Mutations in a nanobody modelled against a Chloroflexota DUF2442 protein

The target was a DUF2442 domain-containing protein from Chloroflexota, and the sequence used may represent a single domain of it. The site comprised an aspartate-rich stretch of strand, nearby aromatic residues, and adjoining loops and helices. The binder was a 125-residue nanobody (VHH). All structures and binding outcomes here were computed, not measured.

Target sequence: MQEPVIHETRNEARGLRFTETHVMVDLADGRIIGVPLHFFPLLEAATDAEKENYRLYGLSIYWDDIDDGIDLTAMISGLYIPPTREYLEELRLSLGARLAATT

Starting nanobody: QVQLQESGGGLVQAGGSLRLSCAASGRTLVINRIGWFRQAPGKEREFVATINRIGGKTYYTDSVKGRFTISRDNAKNTVYLQMNSLKPDDTAVYYCAAPIGSILEVYLESQYDYWGQGTQVTVSS

This is the structural model for those sequences.
């Protein structure tokens, strides 16, 4: 069992998994941060394959297939705001057009 | 609130180089993307380049590919546009811009919400 070394270790994302409503991010120090998917409608609409294709950058996560990501510091600090209904409507139309074009 | 400020514009001879900077301030942690647009006199503003600040993925308009490089320094909340092999046709006011949220069509100016004041680039023959 490895003891934490606070003074020289930066806390960072180590992995993640999805639930129906959240992405659950494991941190190096053993904490788990739950990030509600409804804050990130592109990620929420992503396929399982797209959700699996991510990269970790310290406390940030990036999904190549949707060209978008999450900053966990911003999430924990309450800086993300849930999208408005108007924004979600516009995004849904754009996603529908994009999916139709790729089929 | 986010504020964007461009700098680095000026007069340069054709074939020369300039480096533009876009400094972001305010609630910058939620700004995942910064793009560059330009407007020549009497023309519509056009997309130049964009970068995702987390993943670093870049897009360029065709006329600048191989000559311009967009990059970021997240510690300084700054995005750079290195412009090499400049041509008189590159003469324009250059603007940086950022969207409020995620966007799908990164080349469309209508999807960017915050805009800088612009910096003039003039390329002489």

Residues are numbered sequentially along each chain, without an antibody numbering scheme. In the starting model, binder CDR1 lay against target A74, L79 and the D67 to G69 stretch, CDR2 against target Y62, D67 and G69, and CDR3 against target L42, D68 and the helix running from Y87 to R98. Every mutation was made in the binder, on the best design up to that point, called the current lead. The starting nanobody was the first lead.

1. The R33A variant was predicted to lose much of its affinity for the target. Binder R33, in CDR1, had formed a salt bridge with target D67, and with alanine there the complex could not be modelled reliably. A methyl group has neither the reach nor the charge to pair with a carboxylate, so the bridge was probably an important anchor. R33 was kept.

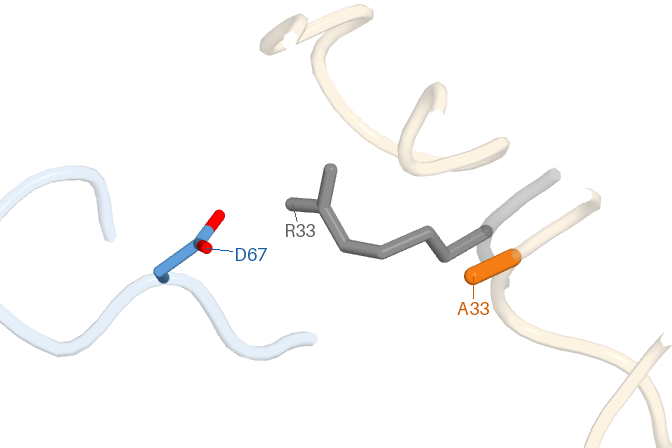
R33A beside target D67, with the old side chain in gray, the new one in orange and target residues in blue. Dashes in these pictures mark polar contacts in a single prediction; the text counts only contacts that most of the models share.

2. In the predictions, S102D appeared to compromise binding severely. Binder S102, in CDR3, had rested against target L42 and hydrogen-bonded to target D68, while its backbone bonded to target Y87. The variant had no dependable docking position. Aspartate probably replaced a hydrogen-bond donor with a charge that repelled D68, and the mutation was discarded.

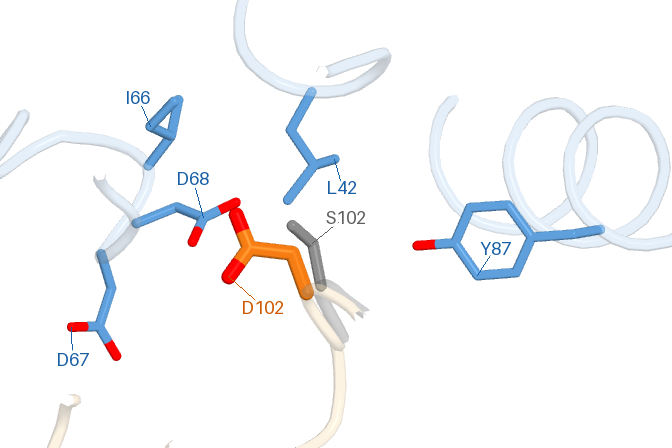
S102D, overlaid on the lead's pose, with target L42, D67, D68 and Y87.

3. With G55Y, predicted binding stayed about where it was. Binder G55, in CDR2, had only grazed target R55, Y57 and Y62. Tyrosine packed against these residues and hydrogen-bonded to target R55. Elsewhere, binder Y59 and S102 gained packing on target D67 and D68 respectively, but binder N52 lost its packing on target Y62. The site evidently had room for a ring, although gains and losses may have cancelled. The lead was unchanged.

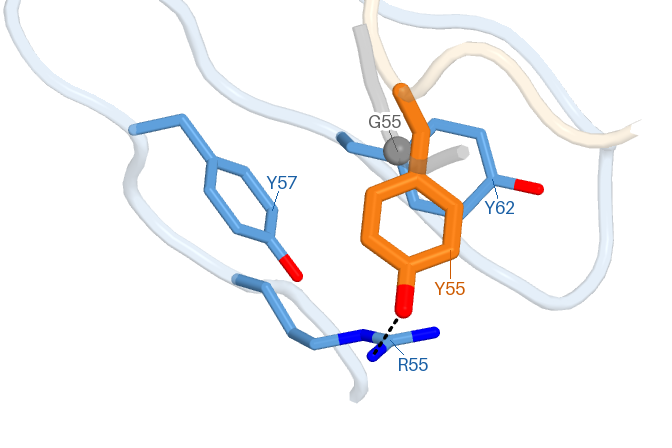
G55Y with target R55, Y57 and Y62.

4. The variant carrying I54A and L104P was expected to bind far more weakly. Binder I54, in CDR2, had packed on target Y62 and G69, and binder L104, in CDR3, on target L42, L91, S94, L95 and R98. No convincing complex emerged. Both mutations reduced nonpolar bulk, and proline could also have distorted CDR3, but their effects could not be separated. Neither was kept.

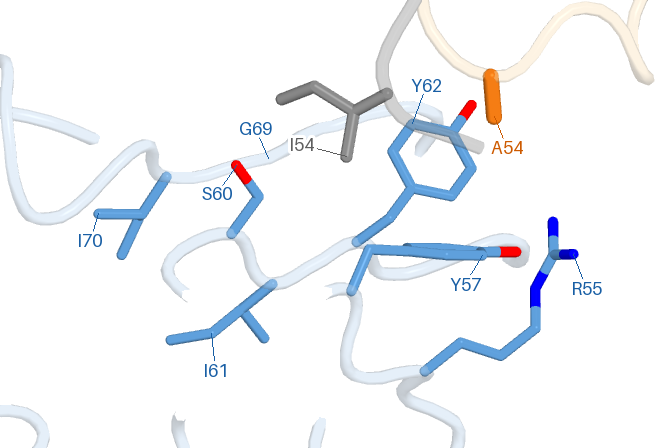
I54A with target residues including Y57, S60, Y62 and G69.

5. L29F appeared to weaken predicted binding. Binder L29, in CDR1, had sat against target A74 and L79, whereas the phenylalanine variant could not be placed with confidence. Since both side chains are hydrophobic, shape was the likelier cause: a larger, rigid ring may not have fitted where leucine did. L29 remained.

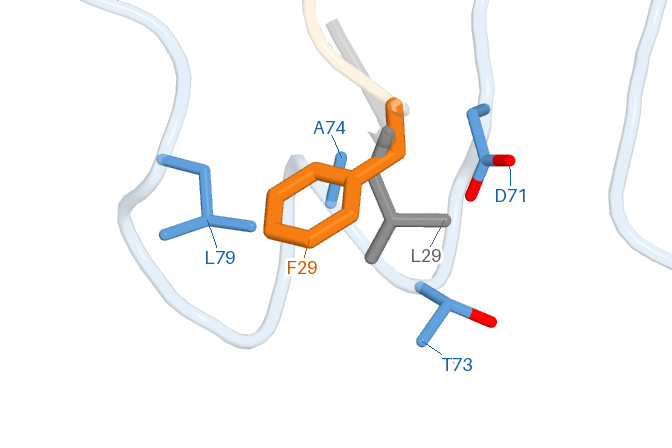
L29F, overlaid on the lead's pose, with target D71, T73, A74 and L79.

6. For K57D, modelled binding became much worse. Binder K57, in CDR2, had made only marginal contact with target Y62, D64 and D67, yet the variant had no reliable pose. The charge reversal put a carboxylate near the target aspartates, and repulsion can act without close packing, which may explain so large an effect. The mutation was dropped.

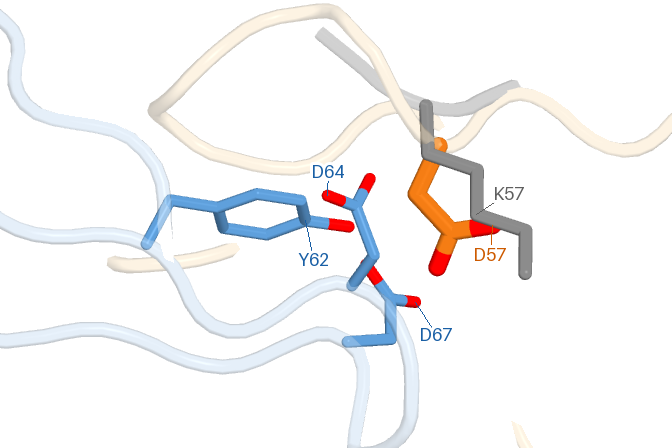
K57D, overlaid on the lead's pose, with target Y62, D64 and D67.

7. The I54G variant was predicted to suffer a large loss of affinity. Glycine removed the side chain that had packed on target Y62 and G69, and the binding position became uncertain. Unlike trial 4, this isolated binder position 54. Lost hydrophobic packing, perhaps compounded by a more flexible CDR2, was a plausible cause. Isoleucine stayed.

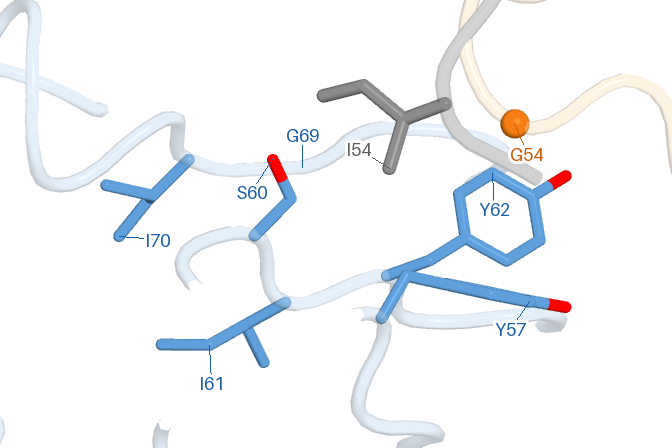
I54G, overlaid on the lead's pose, with target Y57, S60, Y62 and G69.

8. By computation, Y59F appeared to be neutral. Binder Y59, in CDR2, had just brushed target D67, and phenylalanine did the same, while binder R27 gained packing on target L79. The tyrosine hydroxyl thus seemed to contribute little in this design. The current lead stood.

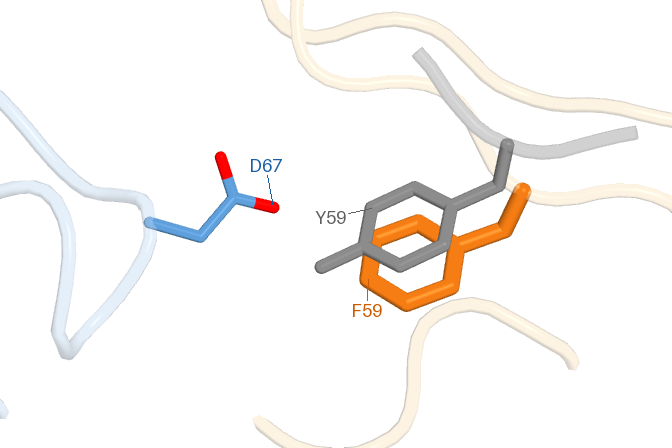
Y59F with target D67.

9. When G55D was introduced, predicted binding fell sharply. The light contact of binder G55 with target R55, Y57 and Y62 gave way to a complex with no trustworthy pose. Size alone was an unlikely cause, because tyrosine had been tolerated. More probably, a carboxylate was poorly suited to an aromatic surface near target D64 and D67, despite the neighbouring target R55. It was not adopted.

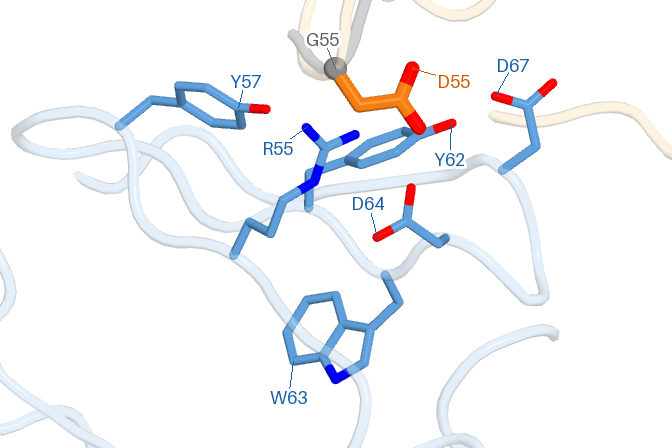
G55D, overlaid on the lead's pose, with target R55, Y57, Y62, D64 and D67.

10. The variant combining N52D and L104H was computed to have far lower affinity. Binder N52, in CDR2, had packed on target Y62 and hydrogen-bonded to the backbone of target D67, while binder L104 had occupied the leucine-rich patch around target L42, L91 and L95. The variant did not dock convincingly. An acid beside D67 or a polar ring among leucines could each have been responsible, and both were discarded.

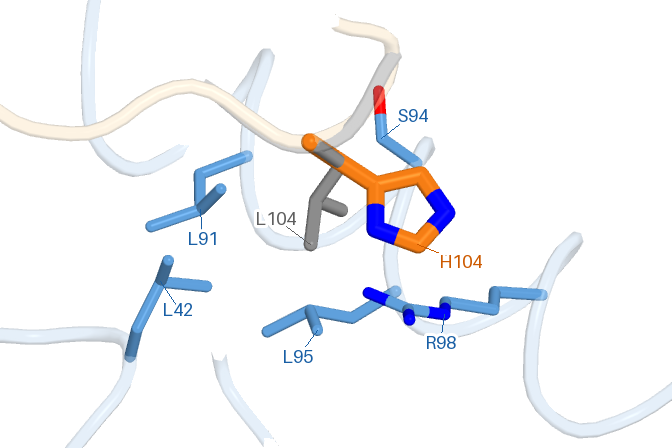
L104H, overlaid on the lead's pose, with target L42, L91, S94, L95 and R98.

11. Together, K57R and G101H appeared to boost predicted binding. Where binder K57 had hardly engaged the target, arginine formed a salt bridge with target D64, hydrogen-bonded to its backbone and packed on target D67. In CDR3, binder G101 had only skimmed target Y87, whereas histidine packed on target I81, P83 and Y87. Binder I100 also gained contact with target I81. Arginine's longer reach and the surface supplied by the histidine ring may both have helped, but the credit could not be divided. This variant became the current lead.

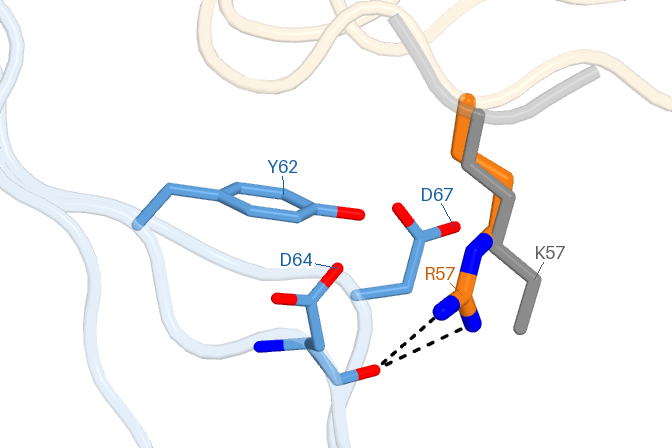
K57R with target Y62, D64 and D67.

12. With I103N, modelled binding got worse. Binder I103, in CDR3, had lain at the fringe of target L42, and asparagine made no persistent target contact, although binder I54 gained packing on target S60. These small changes did not explain the result well; isoleucine may have helped to shape the loop. The lead retained I103.

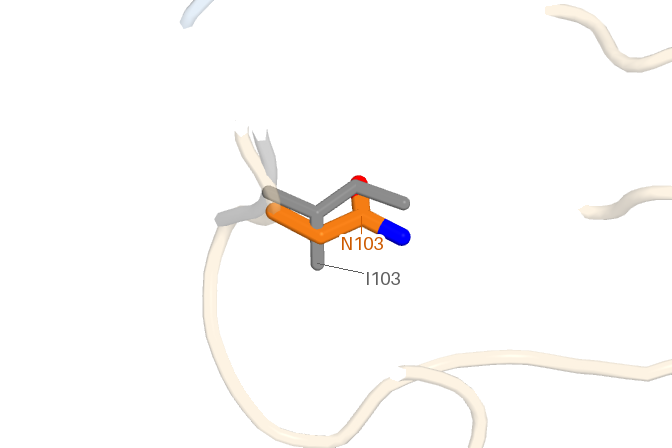
I103N, with no target residue near enough to be drawn.

13. The R57N variant was predicted to lose affinity. The salt bridge and backbone hydrogen bond from binder R57 to target D64 disappeared, and its packing on target D67 dwindled to a glancing contact. Asparagine was presumably too short, and lacked the charge, to engage this acidic patch. R57 was kept.

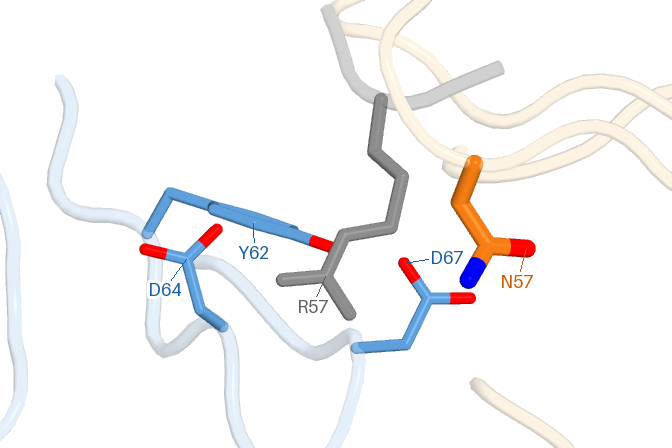
R57N with target Y62, D64 and D67.

14. In the models, G55A appeared to strengthen binding. Alanine packed on target Y57 and Y62, which binder G55 had scarcely reached. Binder R33 also gained a hydrogen bond to the backbone of target D67, and binder N52 one to target D68. A methyl group may have filled a small gap and steadied CDR2, without the charge of aspartate or the rearrangement seen with tyrosine, though those were tried on an earlier lead. G55A was carried forward.

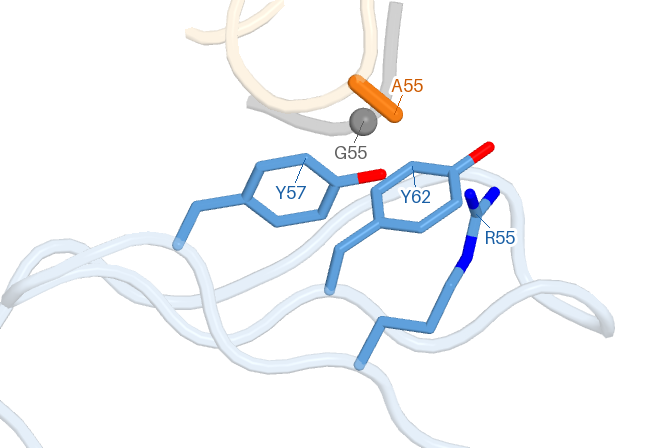
G55A with target R55, Y57 and Y62.

15. For Q111K, predicted binding improved. Binder Q111, in CDR3, had been in faint contact with target S94, and lysine instead formed a salt bridge with target E90. Binder R57 gained a hydrogen bond to target Y62 and binder E105 one to target S94, while binder L104 lost its packing on target L91. The new charge pair on the helix probably outweighed that loss. The variant became the current lead.

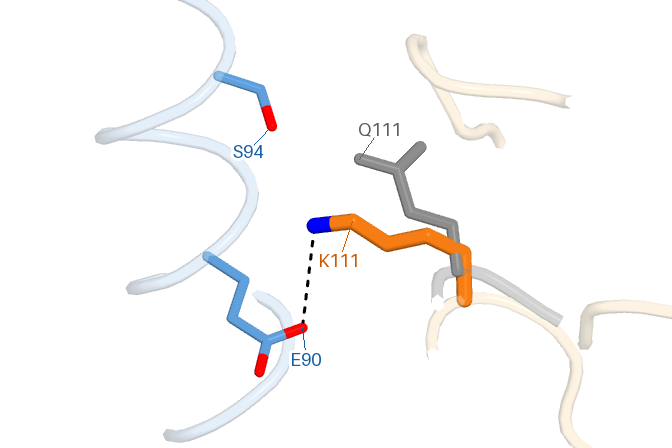
Q111K with target E90 and S94.

16. The variant with R57K and S102R was expected to bind more weakly. Lysine at binder position 57 gave up arginine's bonds to target Y62 and D64. Binder R102 kept serine's packing and its backbone bond to target Y87, formed a salt bridge with target D68, and reached target F40 and the G69 backbone. Binder R53 also paired with target D71. However, CDR1 lost the packing of R27 on target L79 and the hydrogen bonds from N32 and R33 to the target G69 and D67 backbones. New salt bridges seemingly did not offset the losses, though neither mutation could be blamed alone. Both were dropped.

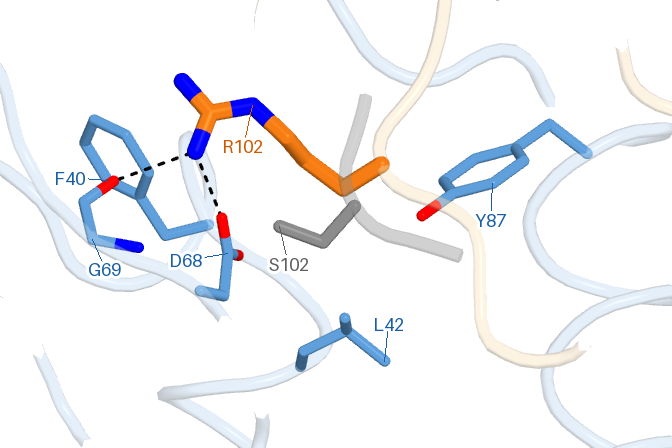
S102R with target F40, L42, D68, G69 and Y87.

17. R57G appeared to compromise predicted binding heavily. Binder R57 had bonded to target Y62 and D64, and glycine held no steady contact. Binder R27, N32 and R33 also lost interactions with target L79, D68 and the D67 backbone, respectively. Gains by binder N52, H101 and L104, on target D67, I81 and L91, did not compensate. Arginine's bonds thus seemed worth more than the cost of lying near the like-charged target R55, and it stayed.

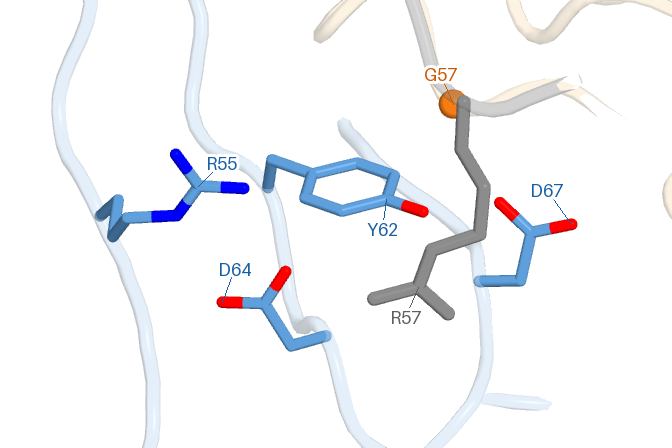
R57G with target R55, Y62, D64 and D67.

18. With N32Q and N52Q together, computed binding was essentially unchanged. In CDR1, binder Q32 kept asparagine's hydrogen bond to the target G69 backbone but lost the one to target D68. Binder Q52 still packed on target Y62 but no longer engaged target D67 or D68. Binder R27 lost its packing on target L79, and binder R33 its bond to the D67 backbone. A new salt bridge from binder R53 to target D71, and the departure of binder R57 from target R55, may have balanced these losses. The lead was retained.

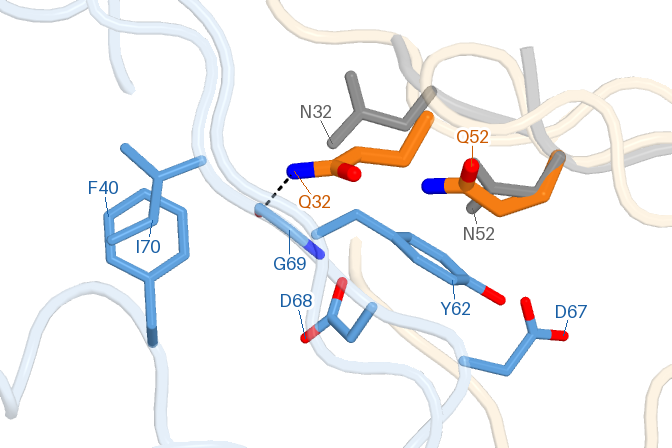
N32Q and N52Q with target Y62, D67, D68 and G69.

The best design overall was that of trial 15, carrying G55A, K57R, G101H and Q111K. It was predicted to bind far better than the starting nanobody, and its interface was modelled with confidence.

Final nanobody: QVQLQESGGGLVQAGGSLRLSCAASGRTLVINRIGWFRQAPGKEREFVATINRIAGRTYYTDSVKGRFTISRDNAKNTVYLQMNSLKPDDTAVYYCAAPIHSILEVYLESKYDYWGQGTQVTVSS

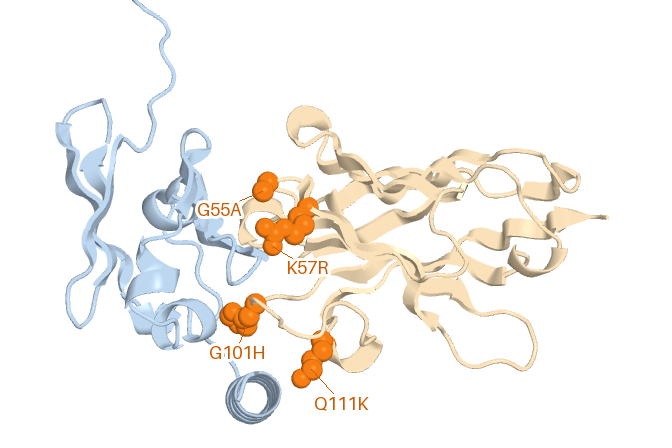
The whole final complex, with the target in pale blue, the binder in pale orange and side chains that differ from the start as orange spheres.

For this target, the predictions favored positive charges facing its acidic residues: binder R33 at target D67, binder R57 at target D64 and binder K111 at target E90. They also favored nonpolar side chains of fitting size, with binder L29 on target A74 and L79, and binder I54 and A55 on target Y57 and Y62. Binder L104 on the helical leucines and H101 on target P83 and Y87 completed the packing, although neither was changed on its own. Neutral polar residues suited the region around target D68, with serine at binder position 102 and amides at 32 and 52, where glutamines together did about as well as asparagines. The predictions argued against aspartate at binder positions 55, 57 and 102, against shortening R33, I54 or R57, and against phenylalanine at 29 or asparagine at 103.